Tuning a nanobody against ribonuclease VapC

The surface our nanobody covers on ribonuclease VapC, from Sphingomonadales, is mostly helical, with a short loop alongside, and it mixes hydrophobic and charged side chains. The structures we look at are computed rather than measured, and every change in binding reflects how a prediction rates that variant's interface.

Here is the target: MLIDTNVWSELTRKRPDAAVDAWMIRNFDRCMLSTIVLGEIRYGIALAQGARQRDLQAFHDDVLVRLGSRIVDFDDSAAASWGQLRARLRRAGQLFGERDMLIAAHAMSLGVPLVTRNVAEMSQSGADIINPWQP

And here is the starting nanobody: QVQLVETGGGLVQPGGSLKLSCAASGSVSLGFTMGWYRQAPGKQRELVATMTVAGTIDSEDSVKGRFTISRDNAKNTVYLQMNSLKPEDTAVYYCNARRIFNRDDQYWGQGTQVTVSS

Backbone model:
């Protein structure tokens, strides 16, 4: 399952949503991280300062160690899926955020569900959507 | 909920060695730092060493070079190898797991007694 940035961000809150936390604990061995999402996490670390930055860095490092080969590149197949998705949505008048379409296309290229809070827009992609806030 | 179980405490002569073990059960998975604290009679609990999943260590200066923390992530277990033990190391040693983003969200084991005496 490909995990969207908003799920990872939830786990960095002082009091994360209990359903999300439990879902991630139960399902972690099947979680995958897109290099696009990894870039967003690293951007958040670069913007942070002080104790917050150190905590985000520690979490990031722990996640990378645990994921290992489940960190997945946005490769040629993902790019092809994105181009096809974007053209289809444009013809239907259903384009949504460019970043969101990249992640949806990545999940589709891998043949896996997308785990995200953003059900409404992501559902237009045709990707299978899991919302851990409302399982 | 998280349960932490310490083992490996005991009585040892000065200069001796002990290895403590802490196995975690339950939901300790992401975003926790694990490690060891100790509390001597009549004193406040103090940090000994902590270690993240990625291997980042924070330890008290007085134990550096004598104590080595390690972890087996597959077993969800942290270890404390204690060498060159001194009488001042006598304490109850507690395992701790603490959420990185919320220092108040933490769990303690019941503790294991380490006694260093001739």
């Amino acid at each position: 399952m490909l995990i969207d940035t908003n799920v990872w961000s939830e786990l960095t809150r002082k009091r994360p949503d209990a359903a999300v936390d439990a879902w991630m604990i139960r399902n972690f061995d099947r979680c995958m991280l897109s290099t696009i999402v990894l870039g967003e996490i690293r951007y958040g670390i670069a913007l942070a300062q002080g104790a917050r930055q150190r905590d985000l860095q520690a979490f990031h490092d722990d996640v990378l160690v645990r994921l290992g080969s489940r960190i997945v590149d946005f490769d040629d197949s993902a790019a092809a899926s994105w181009g096809q998705l974007r053209a289809r949505l444009r013809r239907a008048g259903q384009l949504f955020g460019e970043r969101d379409m990249l992640i949806a296309a990545h999940a589709m290229s891998l043949g896996v569900p997308l785990v995200t809070r953003n059900v409404a827009e992501m559902s237009q992609s045709g990707a299978d959507i899991i919302n851990p806030w409302q399982p | 909920q998280v349960q932490l179980v310490e083992t490996g405490g005991g009585l040892v002569q000065p200069g001796g060695s002990l290895k403590l073990s802490c196995a975690a059960s339950g939901s300790v998975s992401l975003g926790f730092t694990m490690g060891w604290y100790r509390q001597a009679p009549g004193k406040q609990r103090e940090l000994v060493a902590t270690m993240t999943v990625a291997g980042t260590i924070d330890s008290e200066d007085s134990v550096k070079g004598r104590f080595t923390i390690s972890r087996d992530n597959a077993k969800n277990t942290v270890y404390l190898q204690m060498n060159s033990l001194k009488p001042e190391d006598t304490a109850v040693y507690y395992c701790n797991a603490r959420r990185i983003f919320n220092r108040d969200d933490q769990y303690w084991g019941q503790g294991t007694q380490v006694t260093v005496s001739s």

We number each chain sequentially, without an antibody scheme. Each variant builds on the running best, initially this starting design, and its swaps are kept only if it scores higher.

We begin in the binder's CDR3 with F101→V. The phenylalanine rests against target T12, R52, D55, L56 and F59. The swap is predicted to impair binding. No reliable pose emerges, and valine is probably too small to span that patch.

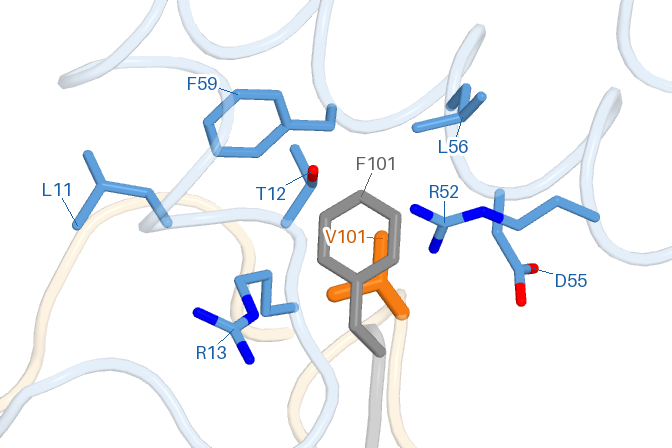
F101→V near target T12, D55, L56 and F59, with the old side chain gray, the new one orange and target residues blue. In every panel, a dashed line is a polar contact in that particular model; a bond that most other predictions lack is treated as absent in the text.

In CDR2 we try A54→I. The alanine touches target D61, and its backbone hydrogen-bonds to D62. This variant scores below the running best. Its placement is uncertain, but a bulky, branched side chain may crowd this close approach to the helix.

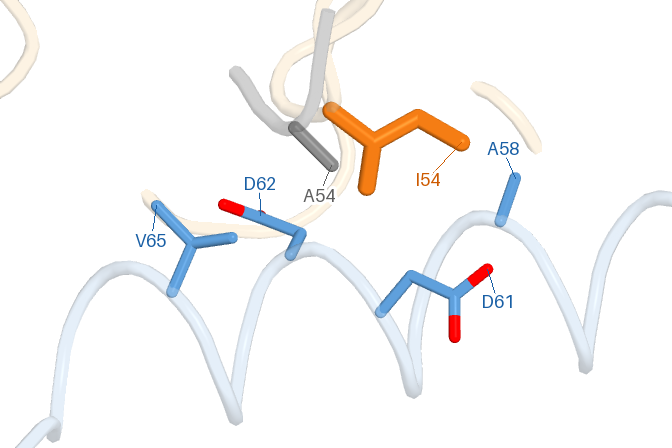
A54→I beside target A58, D61, D62 and V65.

Next comes N102→E, where the asparagine lies against target K14 and hydrogen-bonds to its backbone. We get a large predicted loss, with no dependable pose. An acid near lysine sounds attractive, but glutamate cannot donate a hydrogen bond as the amide can, which may be the cost.

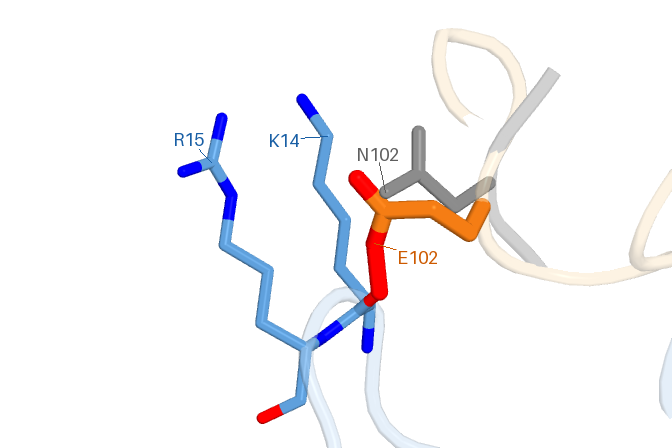
N102→E beside target K14 and R15.

Now take T52→S, T56→R and R98→M together. T52 grazes target D62, while the other two make no lasting contact. The combination is expected to enhance affinity and becomes the running best. Binder R56 now lies against target A58 and forms a salt bridge with D61, while the other two positions gain nothing. A positive charge on this acidic stretch is the likeliest reason, though no swap is tested alone.

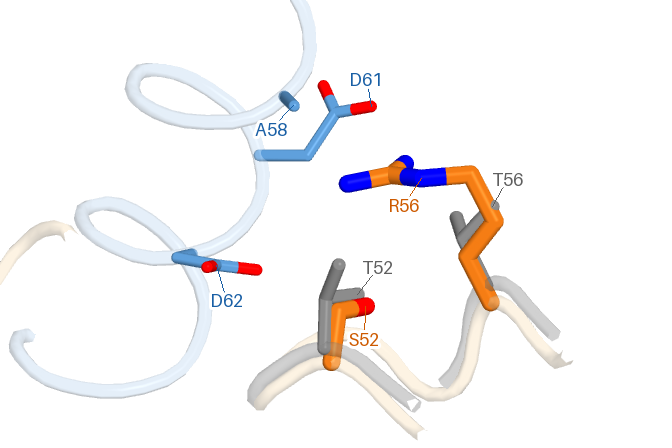
T56→R and T52→S near target A58, D61 and D62.

In CDR1, F32→Y adds a hydroxyl to a ring that only brushes target D62. It scores above the running best, so we keep it. The tyrosine has no steady contact itself. Elsewhere, binder R99 trades its salt bridge with target D21 for hydrogen bonds to the backbone of L11, R13 and K14, and binder F101 leaves target R52. That hold on the loop may be the benefit, but the contacts don't show how tyrosine brings it about.

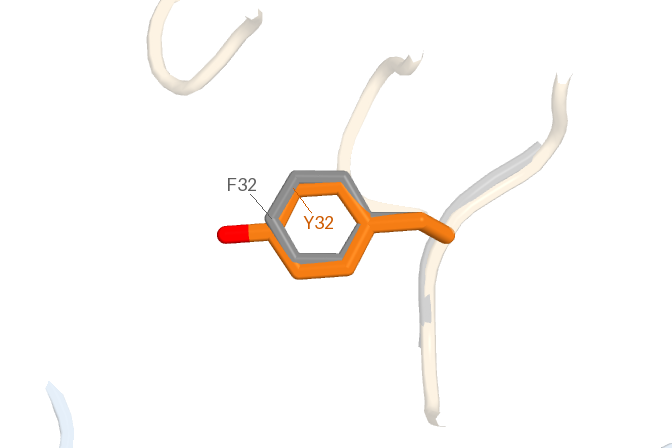
F32→Y, with no target residue near enough to draw.

Nearby we pair S29→Y with L30→R. The serine skims target R66, and the leucine nestles against target F28 and F59. The pair is predicted to impair binding severely, and no trustworthy pose remains. Arginine plausibly suits that aromatic patch poorly, although the tyrosine could share the blame.

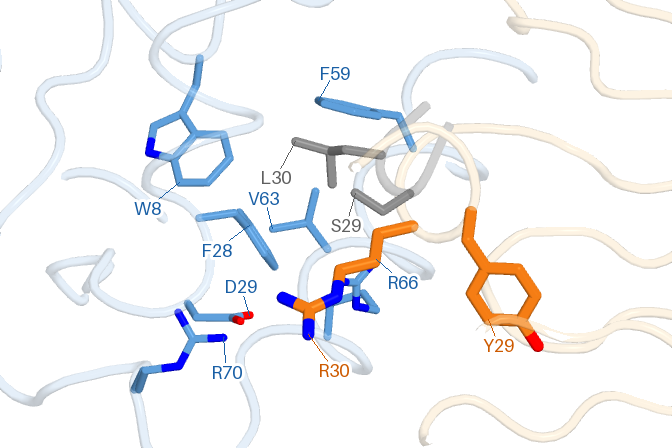
L30→R and S29→Y, laid onto the earlier pose, near target F28, F59 and R66.

What about L30→T alone, changing that same leucine against target F28 and F59? It is expected to reduce affinity sharply. The binder has no clear placement, and I infer that a short, polar side chain cannot replace leucine's hydrophobic reach.

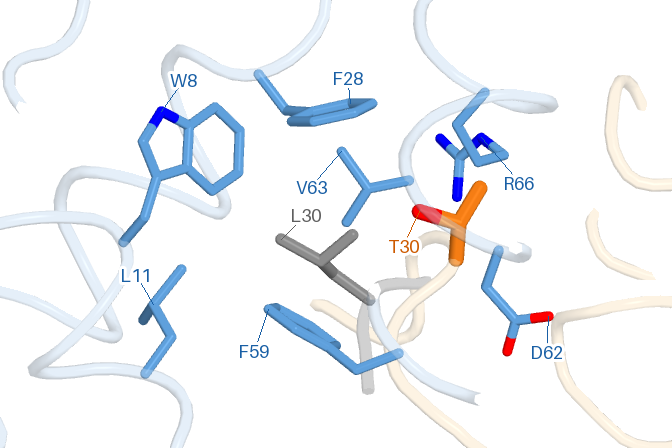
L30→T, laid onto the earlier pose, near target F28, F59 and V63.

The next variant combines G31→F, R99→K and F101→R. G31 just reaches target F59; R99 bonds to the target's loop backbone and touches P16; F101 covers target T12, D55, L56 and F59. It scores far below the running best. The new F31 meets target F28, F59, D62, V63 and R66, but K99 loses the hydrogen bonds, and R101 keeps only target D55, now with a salt bridge. Binder S27 and I100 also lose touch with target I25 and F59, respectively. The added contacts apparently cannot repay what CDR3 gives up.

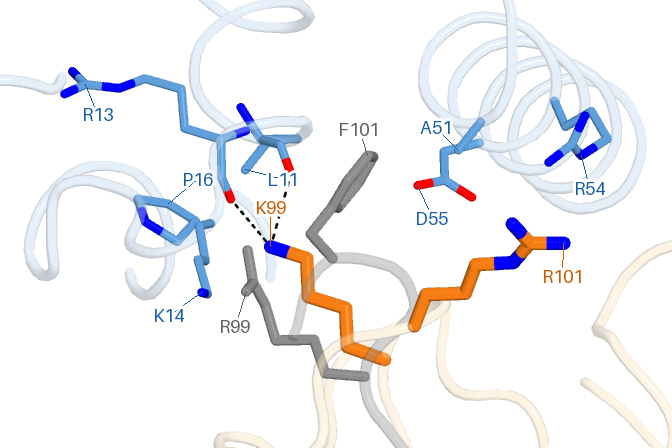
F101→R and R99→K near target L11, K14, P16 and D55, with the old binder laid onto the new pose.

Consider S29→Q with D58→N. Binder S29 lightly touches target R66, and binder D58 has no steady partner on the target. Here we see a predicted gain, and both swaps carry forward. The backbone of Q29 hydrogen-bonds to target R66, although binder R71 now brings a like charge near that arginine. Perhaps CDR1 sits better, but a backbone bond doesn't require glutamine, and we cannot separate the two swaps.

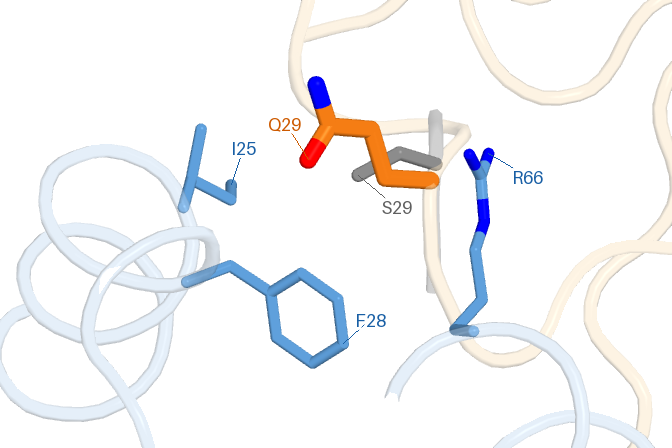
S29→Q near target I25, F28 and R66.

Then we have L30→G with R103→K. The leucine now contacts target F28, V63 and R66, and the arginine forms a salt bridge with target D55. These swaps are expected to hurt badly, and the pose is unresolved. Lysine keeps the charge whereas glycine removes a whole side chain, so I suspect position 30, as the threonine variant also suggests.

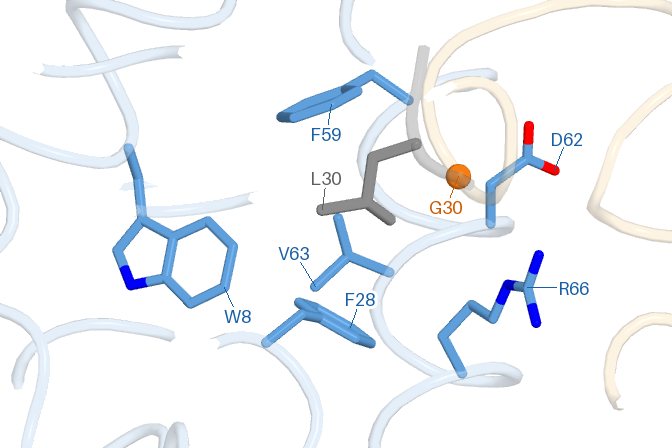
L30→G, laid onto the earlier pose, near target F28, V63 and R66.

Another variant joins L30→Y, I100→E and F101→R. L30 occupies the patch around target F28, I100 leans on target D55, A58 and F59, and F101 covers target T12, D55, L56 and F59. The predicted loss is large, with no convincing pose. Two hydrophobic contacts become charged, including an acid beside target D55, which probably contributes.

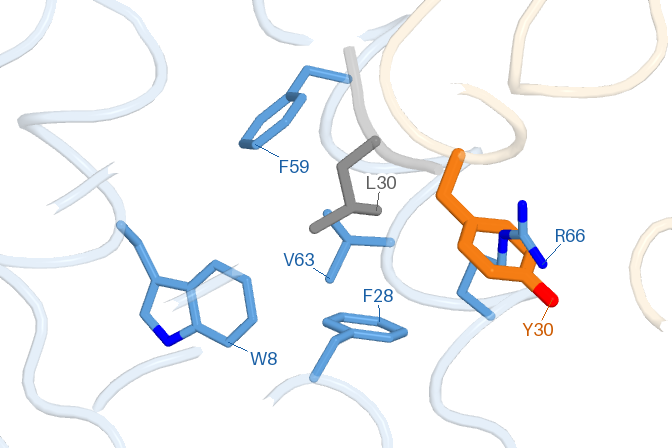
L30→Y, laid onto the earlier pose, near target F28, F59 and V63.

We turn to Y32→I, F101→D and N102→K. Y32 now brushes target D62, F101 sits between target T12 and the helix, and N102 holds target K14. This variant falls far below the running best and cannot be placed reliably. Repulsion is one possibility, since aspartate would face target D55 and lysine would face target K14.

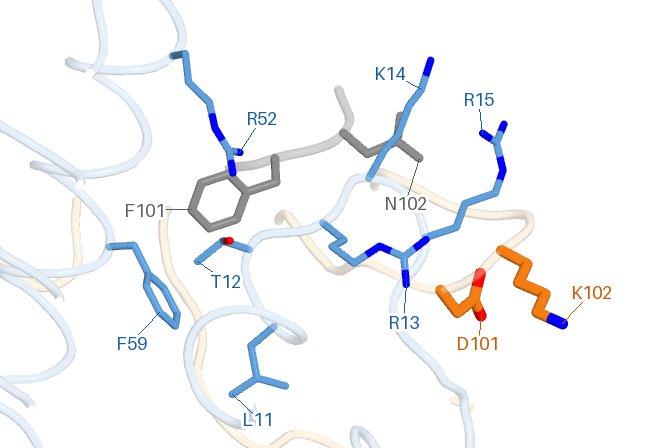
F101→D and N102→K, laid onto the earlier pose, near target T12, K14 and F59.

Back in CDR2, we make S52→L, V53→A and R56→V. S52 grazes target D62, V53 touches target D62, V65 and R66, and R56 holds target A58 while pairing with both D61 and D62. The set is expected to reduce affinity. L52 gains packing against target A58 and D62, and A53 keeps target V65 and bonds through its backbone to D62. But V56 makes no lasting contact, and binder A54 loses its hydrogen bond. The missing salt bridges may well outweigh the new packing.

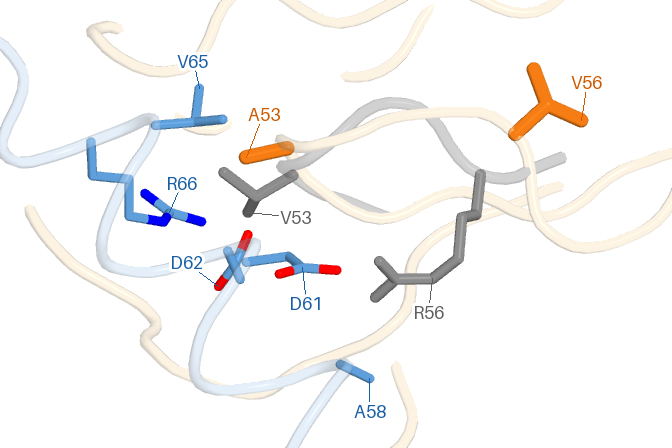
V53→A and R56→V near target D61, D62, V65 and R66.

Now S52→I accompanies F101→H. The serine skims target D62, and the phenylalanine lies across target T12, D55, L56 and F59. Together they are predicted to impair binding greatly, leaving no credible pose. Histidine may be too polar for this patch, though isoleucine could also disturb CDR2.

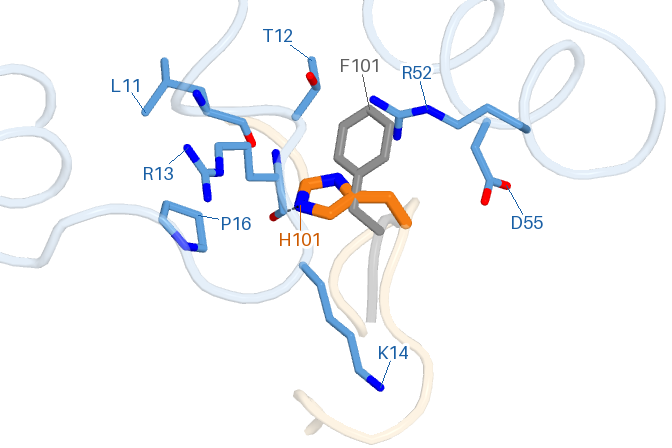
F101→H near target T12, R52 and D55.

Take S27→G with R99→L. The serine touches target I25, and the arginine bonds to the backbone of target L11, R13 and K14. A large predicted loss follows, and the placement is uncertain. Leucine's side chain cannot donate those hydrogen bonds, a likely cause, while glycine may also loosen CDR1.

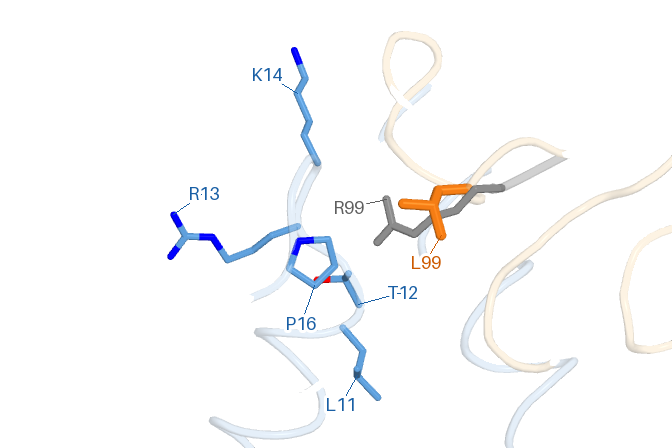
R99→L near target L11, R13, K14 and P16.

With S52→N and F101→I, we again change the serine beside target D62 and the ring on target T12, D55, L56 and F59. The variant scores far below the running best. I101 reaches the same residues, but N52 has no steady contact, and binder A54 loses its hold on target D61 and D62, even as the backbone of binder G31 bonds to D62. A poorer fit without the ring, a shifted CDR2, or both could explain it.

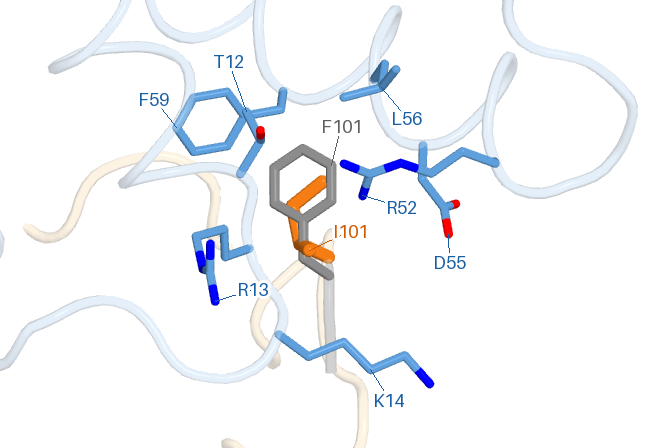
F101→I near target T12, D55, L56 and F59.

The best design overall carries S29→Q, F32→Y, T52→S, T56→R, D58→N and R98→M. It scores far above the start, with a confidently predicted interface.

Its sequence is: QVQLVETGGGLVQPGGSLKLSCAASGSVQLGYTMGWYRQAPGKQRELVATMSVAGRINSEDSVKGRFTISRDNAKNTVYLQMNSLKPEDTAVYYCNAMRIFNRDDQYWGQGTQVTVSS

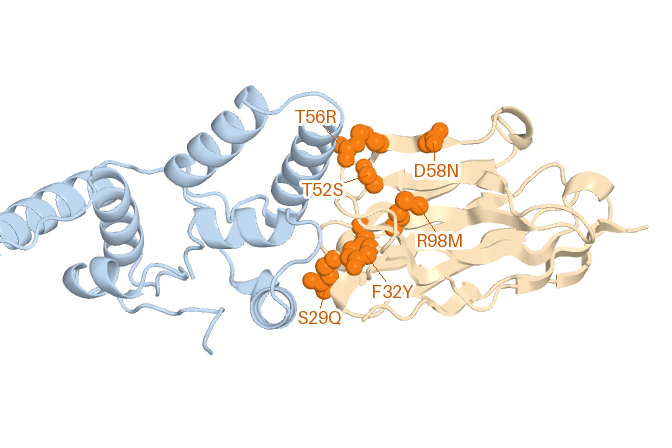
The whole final complex, with the target pale blue, the binder pale orange and side chains that differ from the start as orange spheres.

So what does this target want? The predictions favor hydrophobic side chains at two sites: binder L30 against target F28 and V63, and binder I100 and F101 around target F59. Along the target's loop, they favor hydrogen-bond donors, arginine at binder position 99 and asparagine at 102. The target's acids suit arginines, with binder R56 at D61 and D62 and binder R103 at D55, while compact V53 and A54 let CDR2 sit close. Tyrosine at binder position 32 is favored too, apparently indirectly. The predictions argue against shrinking or charging the hydrophobic anchors, adding bulk at 54, or giving up the donors that hold the loop.